Shaping a minibinder for the ATP synthase epsilon chain

The target is the ATP synthase epsilon chain from Cyanophyceae: MTLTVQVVTPAGVVWQAIAQEVILPSTTGHLGVLSGHIPLMTFIDTGVMRVRTGQEWMAIAVMNGFAQIGADEVTVIVNGAECGNQIDRQVAQADVDAATEQVTQAESRRDRIKADQALKRAQVRLKATQET

The starting design is a helical minibinder of 84 residues: SFEEKLEAMMKKSGKSPEEKLNYLMKLLLKTSGDDAFVVMEAFKKFIKKHPKEVEKILTKKAKTDPSEVLKVMIKFFEVLDDDQ

Folding the sequences together gives this model.
């Protein structure tokens, strides 16, 4: 029993596979999806998505978006996605450090919100390197 | 201010979570620029506060009015993309 998984960004379909299990960073928490899951539409937080193909797990850093689940299909539509094994861990750590500094320097509410989002994005990218 | 009016609406005790979500969805579709950003942040906050209810409402709406849900999702991406 399998799932068809697609990860879509504004650049198009950036990843797809046949998988046995998907774990999504849903706004309700970690959402596990197996074959036979009921129809569901949910928002996705910026976080690490995990996909099992056979016995192997892979981590994908995903940005804000949503997921549509049903008919053994999982379509993840997000602002950005990167496979954890393709992210340079030391670059990801440096990005976290830089984003942390930007949060402390934000002067307006809009700038603070943007800085917090950039920090979250950087943290998730780093986390994806650690979970692959 | 627009931001203050939005916060007041979201705090009203006489409105159900579904009514508030519908309000946010309609408001997101009709705003632009800084106002749309403010609505987007209120939308995110609401989702965090009522995550399971939002899931149920969106799943139901996708069955009954898929075009409205699609329009909201497209606008959601547009406002988020503007933060890049």
């Amino acid at each position: 029993m399998t799932l068809t998984v697609q990860v879509v960004t504004p650049a198009g379909v950036v990843w797809q596979a046949i998988a046995q299990e998907v774990i999504l960073p849903s706004t309700t928490g970690h959402l596990g999806v197996l074959s036979g899951h009921i129809p569901l539409m949910t928002f996705i937080d910026t976080g690490v998505m995990r996909v099992r193909t056979g016995q192997e797990w892979m981590a994908i850093a995903v940005m804000n978006g949503f997921a549509q689940i049903g008919a053994d299909e999982v379509t993840v539509i997000v602002n950005g996605a990167e496979c954890g094994n393709q992210i340079d861990r030391q670059v990801a750590q440096a990005d976290v450090d830089a984003a942390t500094e930007q949060v402390t320097q934000a002067e307006s509410r809009r700038d603070r919100i943007k800085a917090d989002q950039a920090l979250k994005r950087a943290q998730v990218r780093l986390k994806a390197t650690q979970e692959t | 201010s627009f931001e203050e009016k939005l916060e007041a609406m979201m705090k009203k005790s006489g409105k159900s979570p579904e009514e508030k979500l519908n309000y946010l969805m309609k408001l997101l579709l009709k705003t632009s620029g800084d106002d749309a950003f403010v609505v987007m942040e209120a939308f995110k906050k609401f989702i965090k506060k009522h995550p399971k209810e939002v899931e149920k409402i969106l799943t139901k709406k996708a069955k009954t009015d898929p075009s409205e849900v699609l329009k909201v999702m497209i606008k959601f991406f547009e406002v988020l993309d503007d933060d890049q």

The site centres on target strands that display Leu40, Met41, Phe43 and Phe66, a hydrophobic surface covered by binder helices 3, 4 and 5. On one side lies the target's polar loop of Ser26, Thr27 and Thr28, and on another a helical stretch bearing Arg109, Arg110, Ile113 and Gln117.

All structures and binding effects here are computed, not measured. Each round makes one or more swaps in the reference, the best binder so far, and swaps carry forward only when they improve on it.

Round 1. Binder Pro51, in helix 4, rests against target Thr28. What does P51G do?

Result: The swap is predicted to be harmless, and the reference stays. Glycine only grazes Thr28, so the proline's contact probably contributes little.

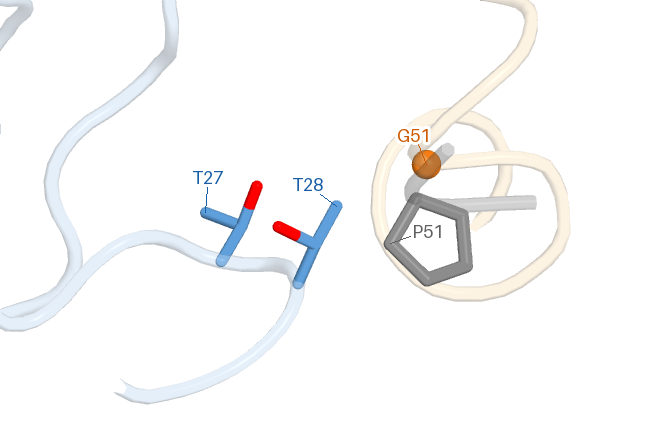
P51G beside target Thr27 and Thr28, with the old side chain gray, the new one orange and target residues blue. The close-ups each come from a single predicted structure, whose polar contacts are dashed; the discussion ignores those that don't recur across predictions.

Round 2. Binder Glu55, also in helix 4, hydrogen-bonds to target Ser26, Thr28 and Thr42 and lies against Leu40. How does E55I fare?

Result: Predicted affinity falls, and the binder cannot be placed reliably. Isoleucine has no way to hydrogen-bond with those hydroxyl groups, a likely cause.

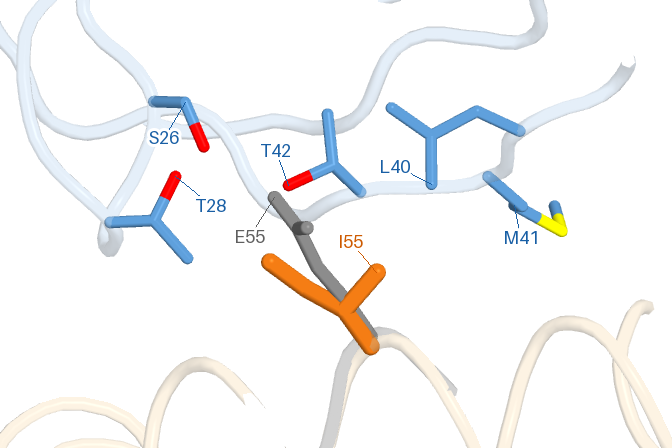
E55I overlaid on the reference pose, near target Ser26, Thr28 and Thr42.

Round 3. In helix 3, binder Glu41 touches target Ile113 and hydrogen-bonds to Gln117. What follows from E41T?

Result: The modelled interaction gets weaker, with no dependable binding geometry. Threonine is polar, but may be too short to reach Gln117.

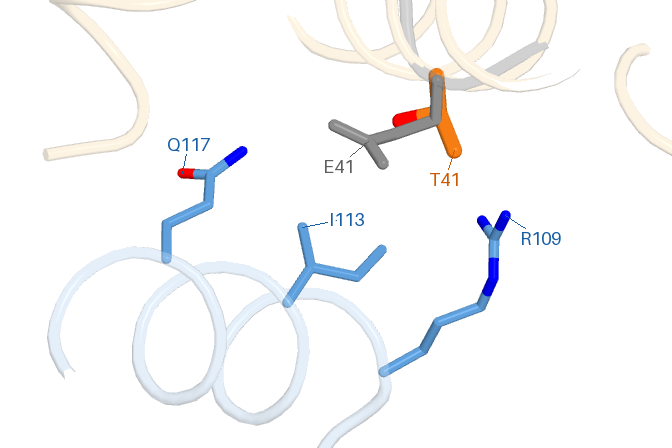
E41T overlaid on the reference pose, near target Ile113 and Gln117.

Round 4. E55R reverses the charge of the binder glutamate facing target Ser26, Thr28 and Thr42. Which way does the prediction move?

Result: The variant comes out behind, and its placement is uncertain. Arginine is longer and donates hydrogen bonds where glutamate accepts them, and either difference could spoil the fit.

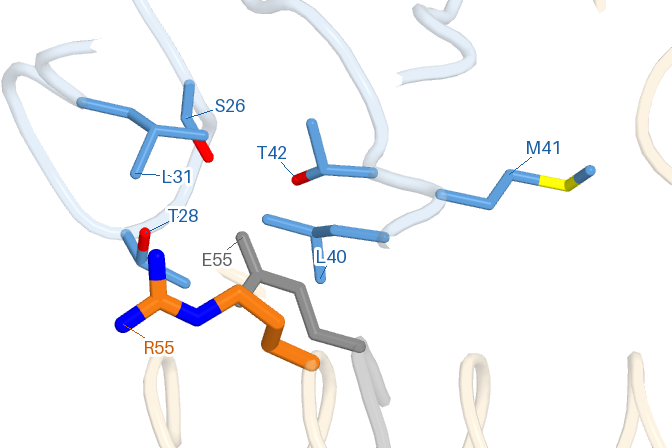
E55R with target Ser26, Thr28, Leu40 and Thr42.

Round 5. Binder Phe37 lies on target Arg110 and Ile113, binder Phe43 on the target's own Phe43, and binder Phe77 on target Phe66, Ile77, Val78 and Asn79. What comes of F37W+F43S+F77D?

Result: The set is predicted to diminish binding, and no clear pose emerges. Burying aspartate in a largely hydrophobic patch is plausibly costly, though the three effects cannot be separated.

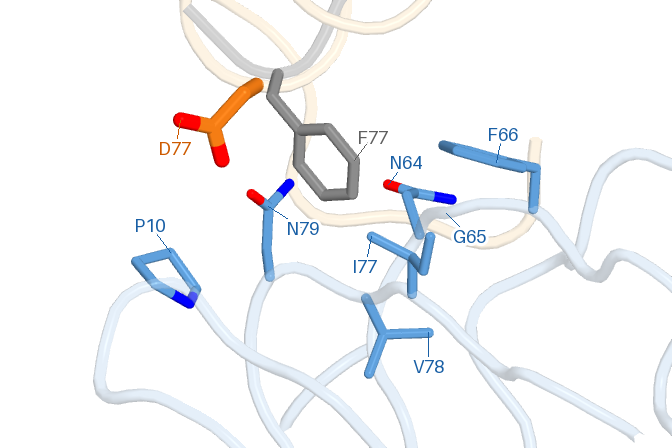
F77D overlaid on the reference pose, near target Phe66, Ile77, Val78 and Asn79.

Round 6. E55S puts a small hydroxyl side chain where the binder's glutamate meets target Ser26, Thr28 and Thr42. How does it compare?

Result: Predicted affinity drops, leaving the pose unresolved. Polarity alone seems insufficient, since serine probably cannot span the gap.

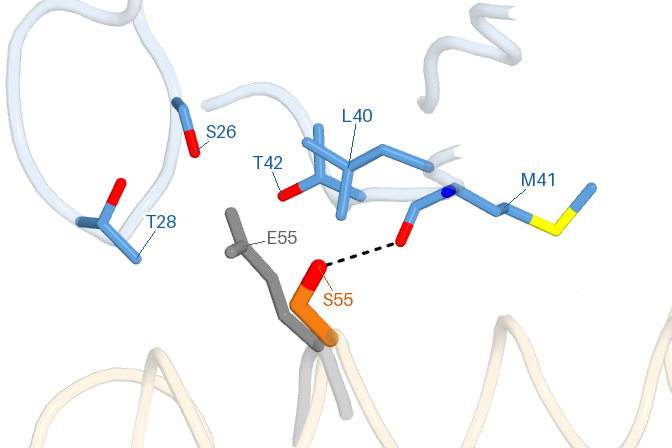
E55S with target Ser26, Thr28 and Thr42.

Round 7. Binder Glu3, in helix 1, forms a salt bridge with target Arg109. What happens with E3A?

Result: Predicted binding is about unchanged, and the reference stays. Alanine cannot form the bridge, which suggests the pairing adds little, but an unreliable pose leaves that reading in doubt.

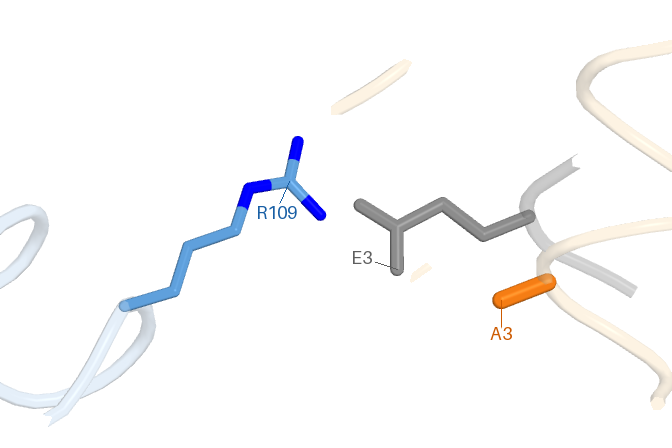
E3A beside target Arg109.

Round 8. What if P51E replaces the binder proline that touches target Thr28?

Result: The design comes out behind in the prediction, without a trustworthy pose to explain why. Since glycine is tolerated, glutamate's charge or bulk is a likelier cause than the loss of proline.

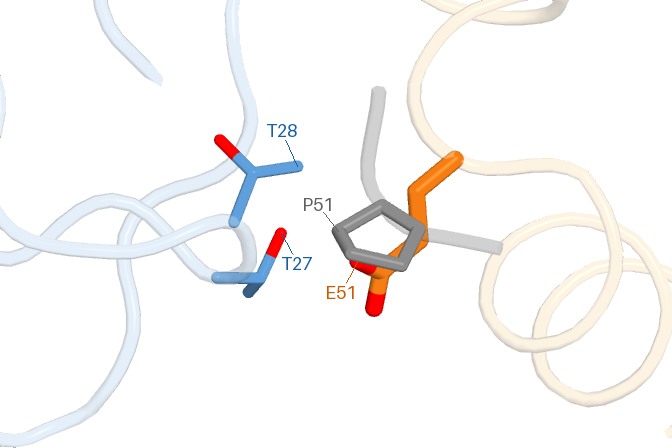
P51E beside target Thr27 and Thr28.

Round 9. Binder Lys48, in helix 3, has no lasting contact with the target. What does K48H change?

Result: Predicted affinity rises, and this becomes the reference. His48 settles against target Thr27 and Asp45 and hydrogen-bonds to Asp45, although binder Met73 leaves target Met41. The compact ring may hold a hydrogen-bond donor in place better than flexible lysine does.

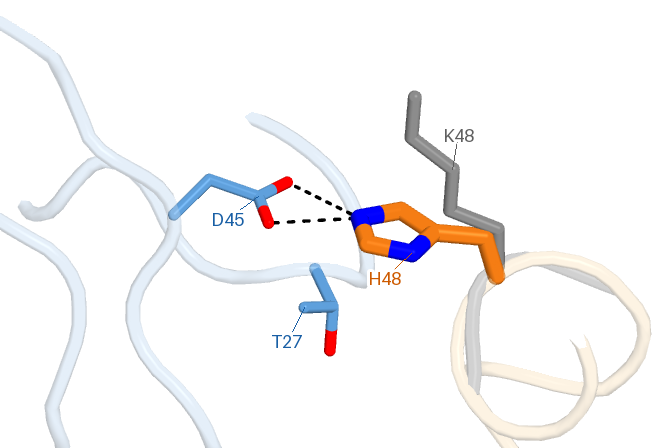
K48H with target Thr27 and Asp45.

Round 10. Binder Ile47, in helix 3, touches target Thr27 and Phe43, while binder Asp81, in helix 5, has no regular partner. What do you expect of I47A+D81N?

Result: The modelled interaction gets much stronger, and both swaps enter the reference. Ala47 touches only target Phe43, and Asn81 hydrogen-bonds to target Asn79. Binder Leu58 trades target Phe43 for Phe66, and binder Thr59 gains target Leu40. Relief of crowding and the new amide bond may both contribute.

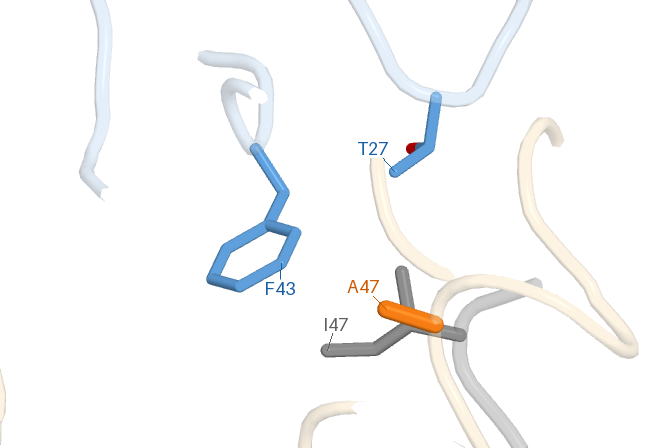
I47A with target Thr27 and Phe43.

Round 11. Binder Glu55 now hydrogen-bonds to target Thr28 and Thr42, and Asp82, in the binder's tail, makes no stable contact. How does E55Q+D82G do?

Result: The pair is predicted to be harmful. Gln55 keeps target Leu40 and its bond to Thr42 but loses Thr28, while Gly82 stays unengaged. The lost bond or a more flexible tail could be responsible.

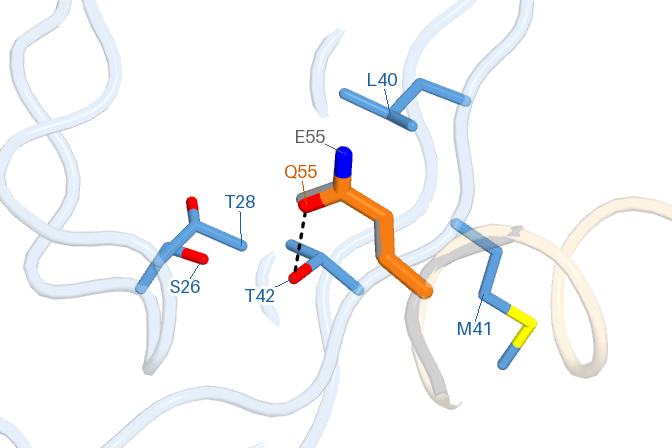
E55Q with target Thr28, Leu40 and Thr42.

Round 12. Binder Lys44 leans on target Phe43, binder Leu58 on target Met41 and Phe66, and binder Asp82 has no settled partner. What about K44D+L58I+D82Y?

Result: Predicted affinity falls steeply. Asp44 merely brushes target Asn64, Ile58 meets target Met41 and Phe43, and Tyr82 finds no steady hold. Binder Phe37, Glu41 and Phe76 also lose contacts. Short, charged aspartate and branched isoleucine may disturb how the helices sit, but no single swap can be blamed.

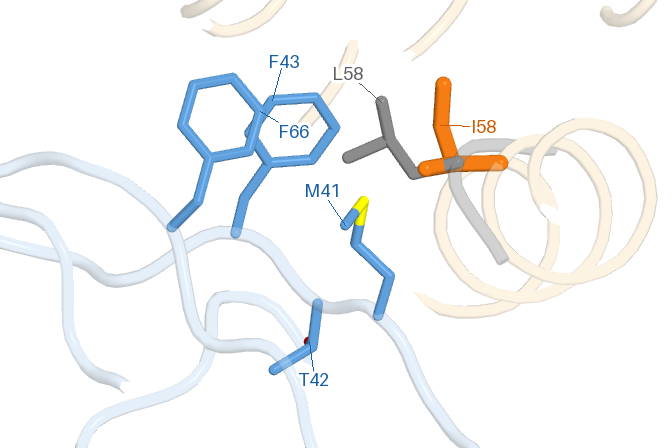
L58I among target Met41, Phe43 and Phe66.

Round 13. Binder Asp34 forms a salt bridge with target Arg110, and binder Phe37 covers target Arg110, Ile113 and Lys114. Binder Phe77 nestles among target Pro10, Gly65, Ile77, Val78 and Asn79. Where does D34E+F37L+F77L land?

Result: It comes out behind in the prediction. Glu34 touches Arg110 without the salt bridge, Leu37 hardly reaches it, and Leu77 retains only Val78 and Asn79. Keeping charge and hydrophobicity is apparently not enough when size and shape change.

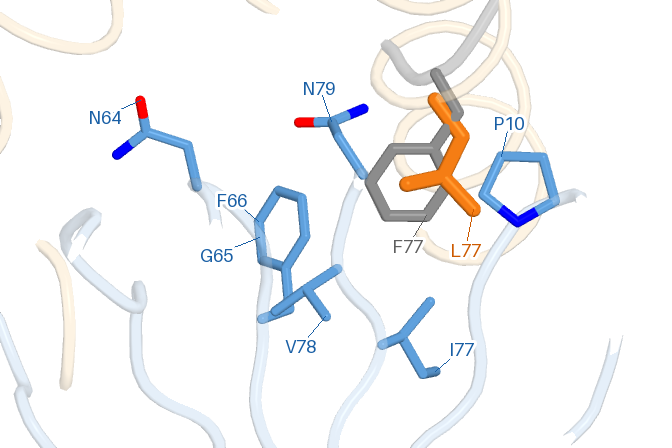
F77L among target Pro10, Gly65, Ile77, Val78 and Asn79.

Round 14. Binder Phe43 meets target Phe43 and Phe66, and binder Ala47 also touches target Phe43. What is the effect of F43L+A47I?

Result: The modelled interaction gets far weaker. Leu43 has no persistent contact, Ile47 again presses on target Thr27 and Phe43, and binder Pro51 loses target Thr27. Bulk at 47 may hold helix 3 away from the surface, which would agree with round 10, though neither round isolates it.

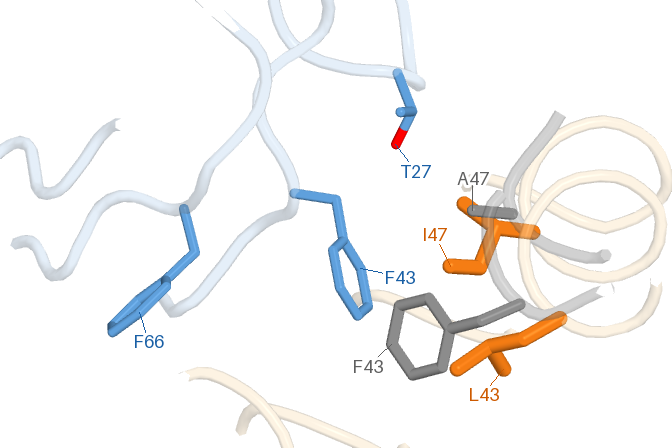
F43L+A47I with target Thr27, Phe43 and Phe66.

Round 15. F37Y adds a hydroxyl to the binder ring lying on target Arg110, Ile113 and Lys114. What does the prediction say?

Result: The swap is predicted to diminish binding greatly. Tyr37 keeps Ile113 and hydrogen-bonds to target Gln117, but leaves Arg110 and Lys114. Satisfying the hydroxyl seems to draw the ring off their hydrocarbon stems, a loss the new bond does not repay.

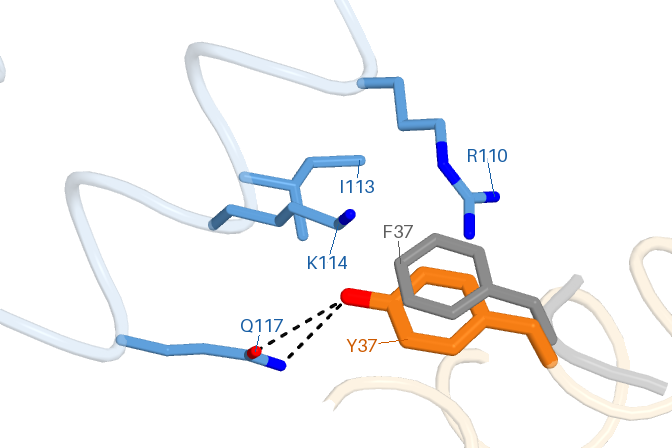
F37Y with target Arg110, Ile113, Lys114 and Gln117.

Round 16. Binder Phe43 touches target Phe43 and Phe66, binder Glu55 bonds to target Thr28 and Thr42, and binder Ala62, in helix 4, rests on target Met41. How does F43L+E55Q+A62H fare?

Result: The trio is predicted to boost binding and joins the reference. Leu43 contacts target Phe43, as binder Val54 and Leu58 now do too. Gln55 hydrogen-bonds to target Ser26 and Thr42, and His62 spans target Met41 and Gln68. Histidine's extra reach is a tempting explanation, since the other swaps each appear in a losing pair, but it is never tested alone.

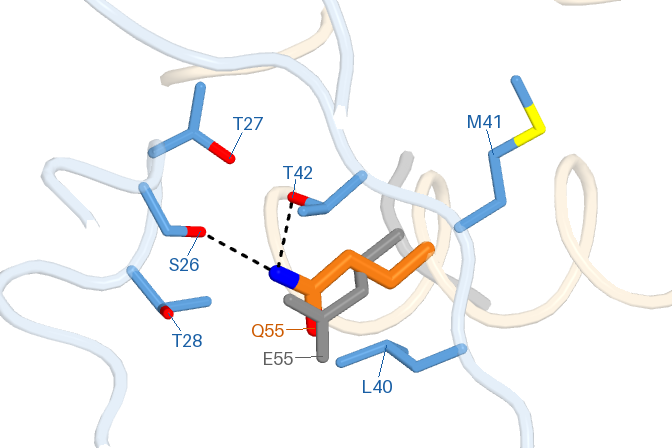
E55Q with target Ser26, Thr28, Leu40 and Thr42.

Round 17. Binder Gln55 bonds to target Ser26 and Thr42 while lying against Leu40. What does Q55Y bring?

Result: Predicted affinity falls sharply. Tyr55 keeps Leu40 but bonds to the backbone of target Pro39 instead. The whole binder shifts, losing polar links to target Arg109, Gln117 and Asn64. The ring is probably too large for the space glutamine fills.

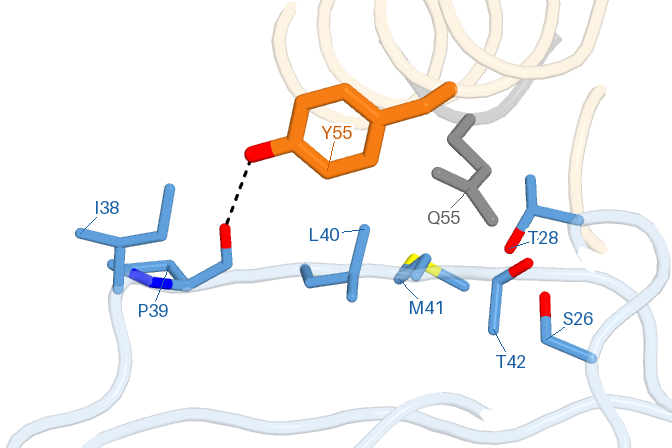
Q55Y with target Ser26, Pro39, Leu40 and Thr42.

Round 18. Binder Lys30, in helix 2, has no consistent target contact. Binder Lys44 now hydrogen-bonds to target Asn64, and binder Asp82 makes a backbone hydrogen bond with target Lys114. What happens with K30A+K44M+D82G?

Result: The variant comes out far behind in the prediction. Met44 lies on target Phe43, Ala30 and Gly82 are unengaged, and both hydrogen bonds disappear. Binder Phe77 also loses target Gly65 and Phe66. Hydrophobic contact may be a poor substitute for those polar links, though each swap's share is unknown.

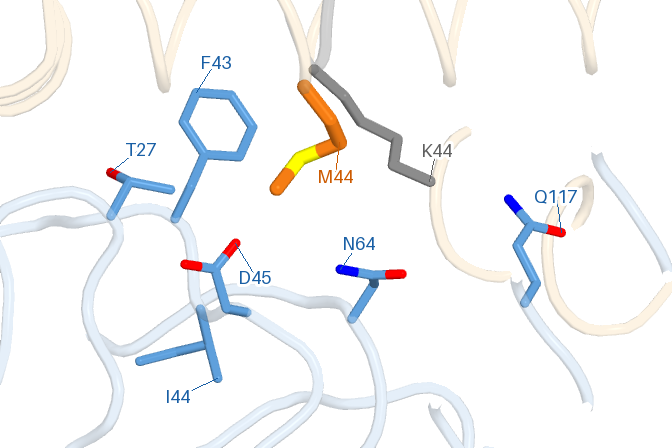
K44M with target Phe43 and Asn64.

Round 19. Binder Ala47 sits against target Phe43, while binder Lys52, in helix 4, just skims target Thr28. How does A47N+K52R compare?

Result: The pair is predicted to be very harmful. Asn47 keeps Phe43 and hydrogen-bonds to target Thr27, and Arg52 still only skims Thr28. Meanwhile binder Lys44 loses target Asn64, and binder Thr59 loses target Leu40. Crowding at 47 is again plausible, although the arginine may play a part.

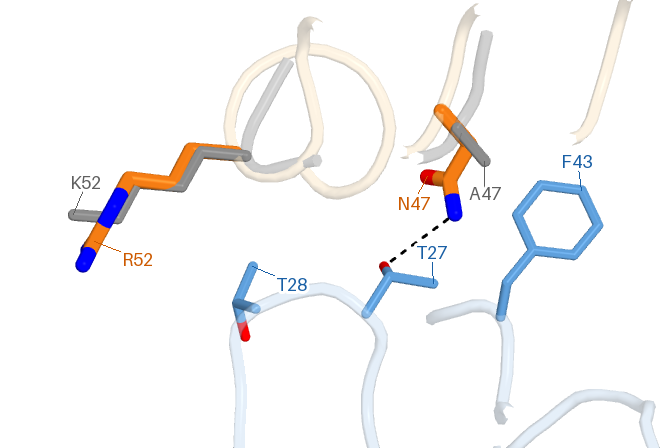
A47N+K52R with target Thr27, Thr28 and Phe43.

The best design overall is the reference from round 16, carrying F43L+I47A+K48H+E55Q+A62H+D81N. It comes out far ahead of the start in the prediction, with a confidently modelled interface. Its sequence is: SFEEKLEAMMKKSGKSPEEKLNYLMKLLLKTSGDDAFVVMEALKKFAHKHPKEVQKILTKKHKTDPSEVLKVMIKFFEVLNDDQ

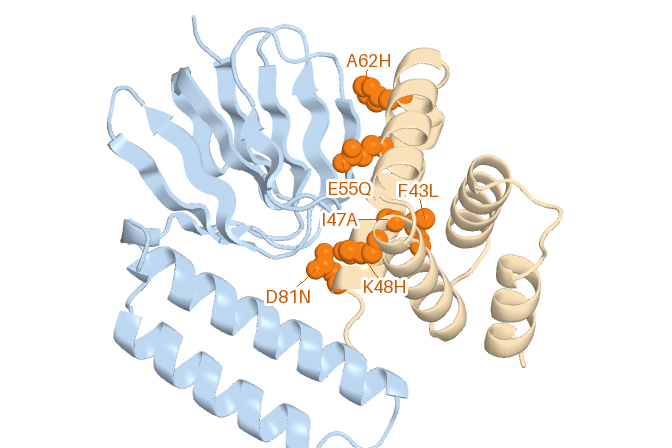
The whole final complex, with the target pale blue, the binder pale orange and side chains that differ from the start as orange spheres.

What, then, does this target want from a binder? The predictions favor a hydrophobic face over target Met41, Phe43 and Phe66, supplied by binder Leu43, Ala47, Val54, Leu58, Val69, Met73 and Phe76. They favor phenylalanine at binder position 37, against the target's helix, and apparently at 77, beside target Ile77 and Val78. Binder position 47 seems best kept small, although that evidence comes from combined swaps.

Around this core, the predictions favor polar side chains of suitable reach. Binder position 55 takes glutamate or glutamine to meet target Thr42 and the nearby loop, binder Glu41 serves target Gln117, and binder His48 serves target Asp45. With less direct support, binder Asp34, Lys44, His62 and Asn81 pair with target Arg110, Asn64, Gln68 and Asn79, respectively.

On the binder, the predictions argue against tyrosine at 37, threonine at 41, glutamate at 51, and isoleucine, serine, arginine or tyrosine at 55. They also warn against gaining a hydrogen bond at the expense of the contacts around it.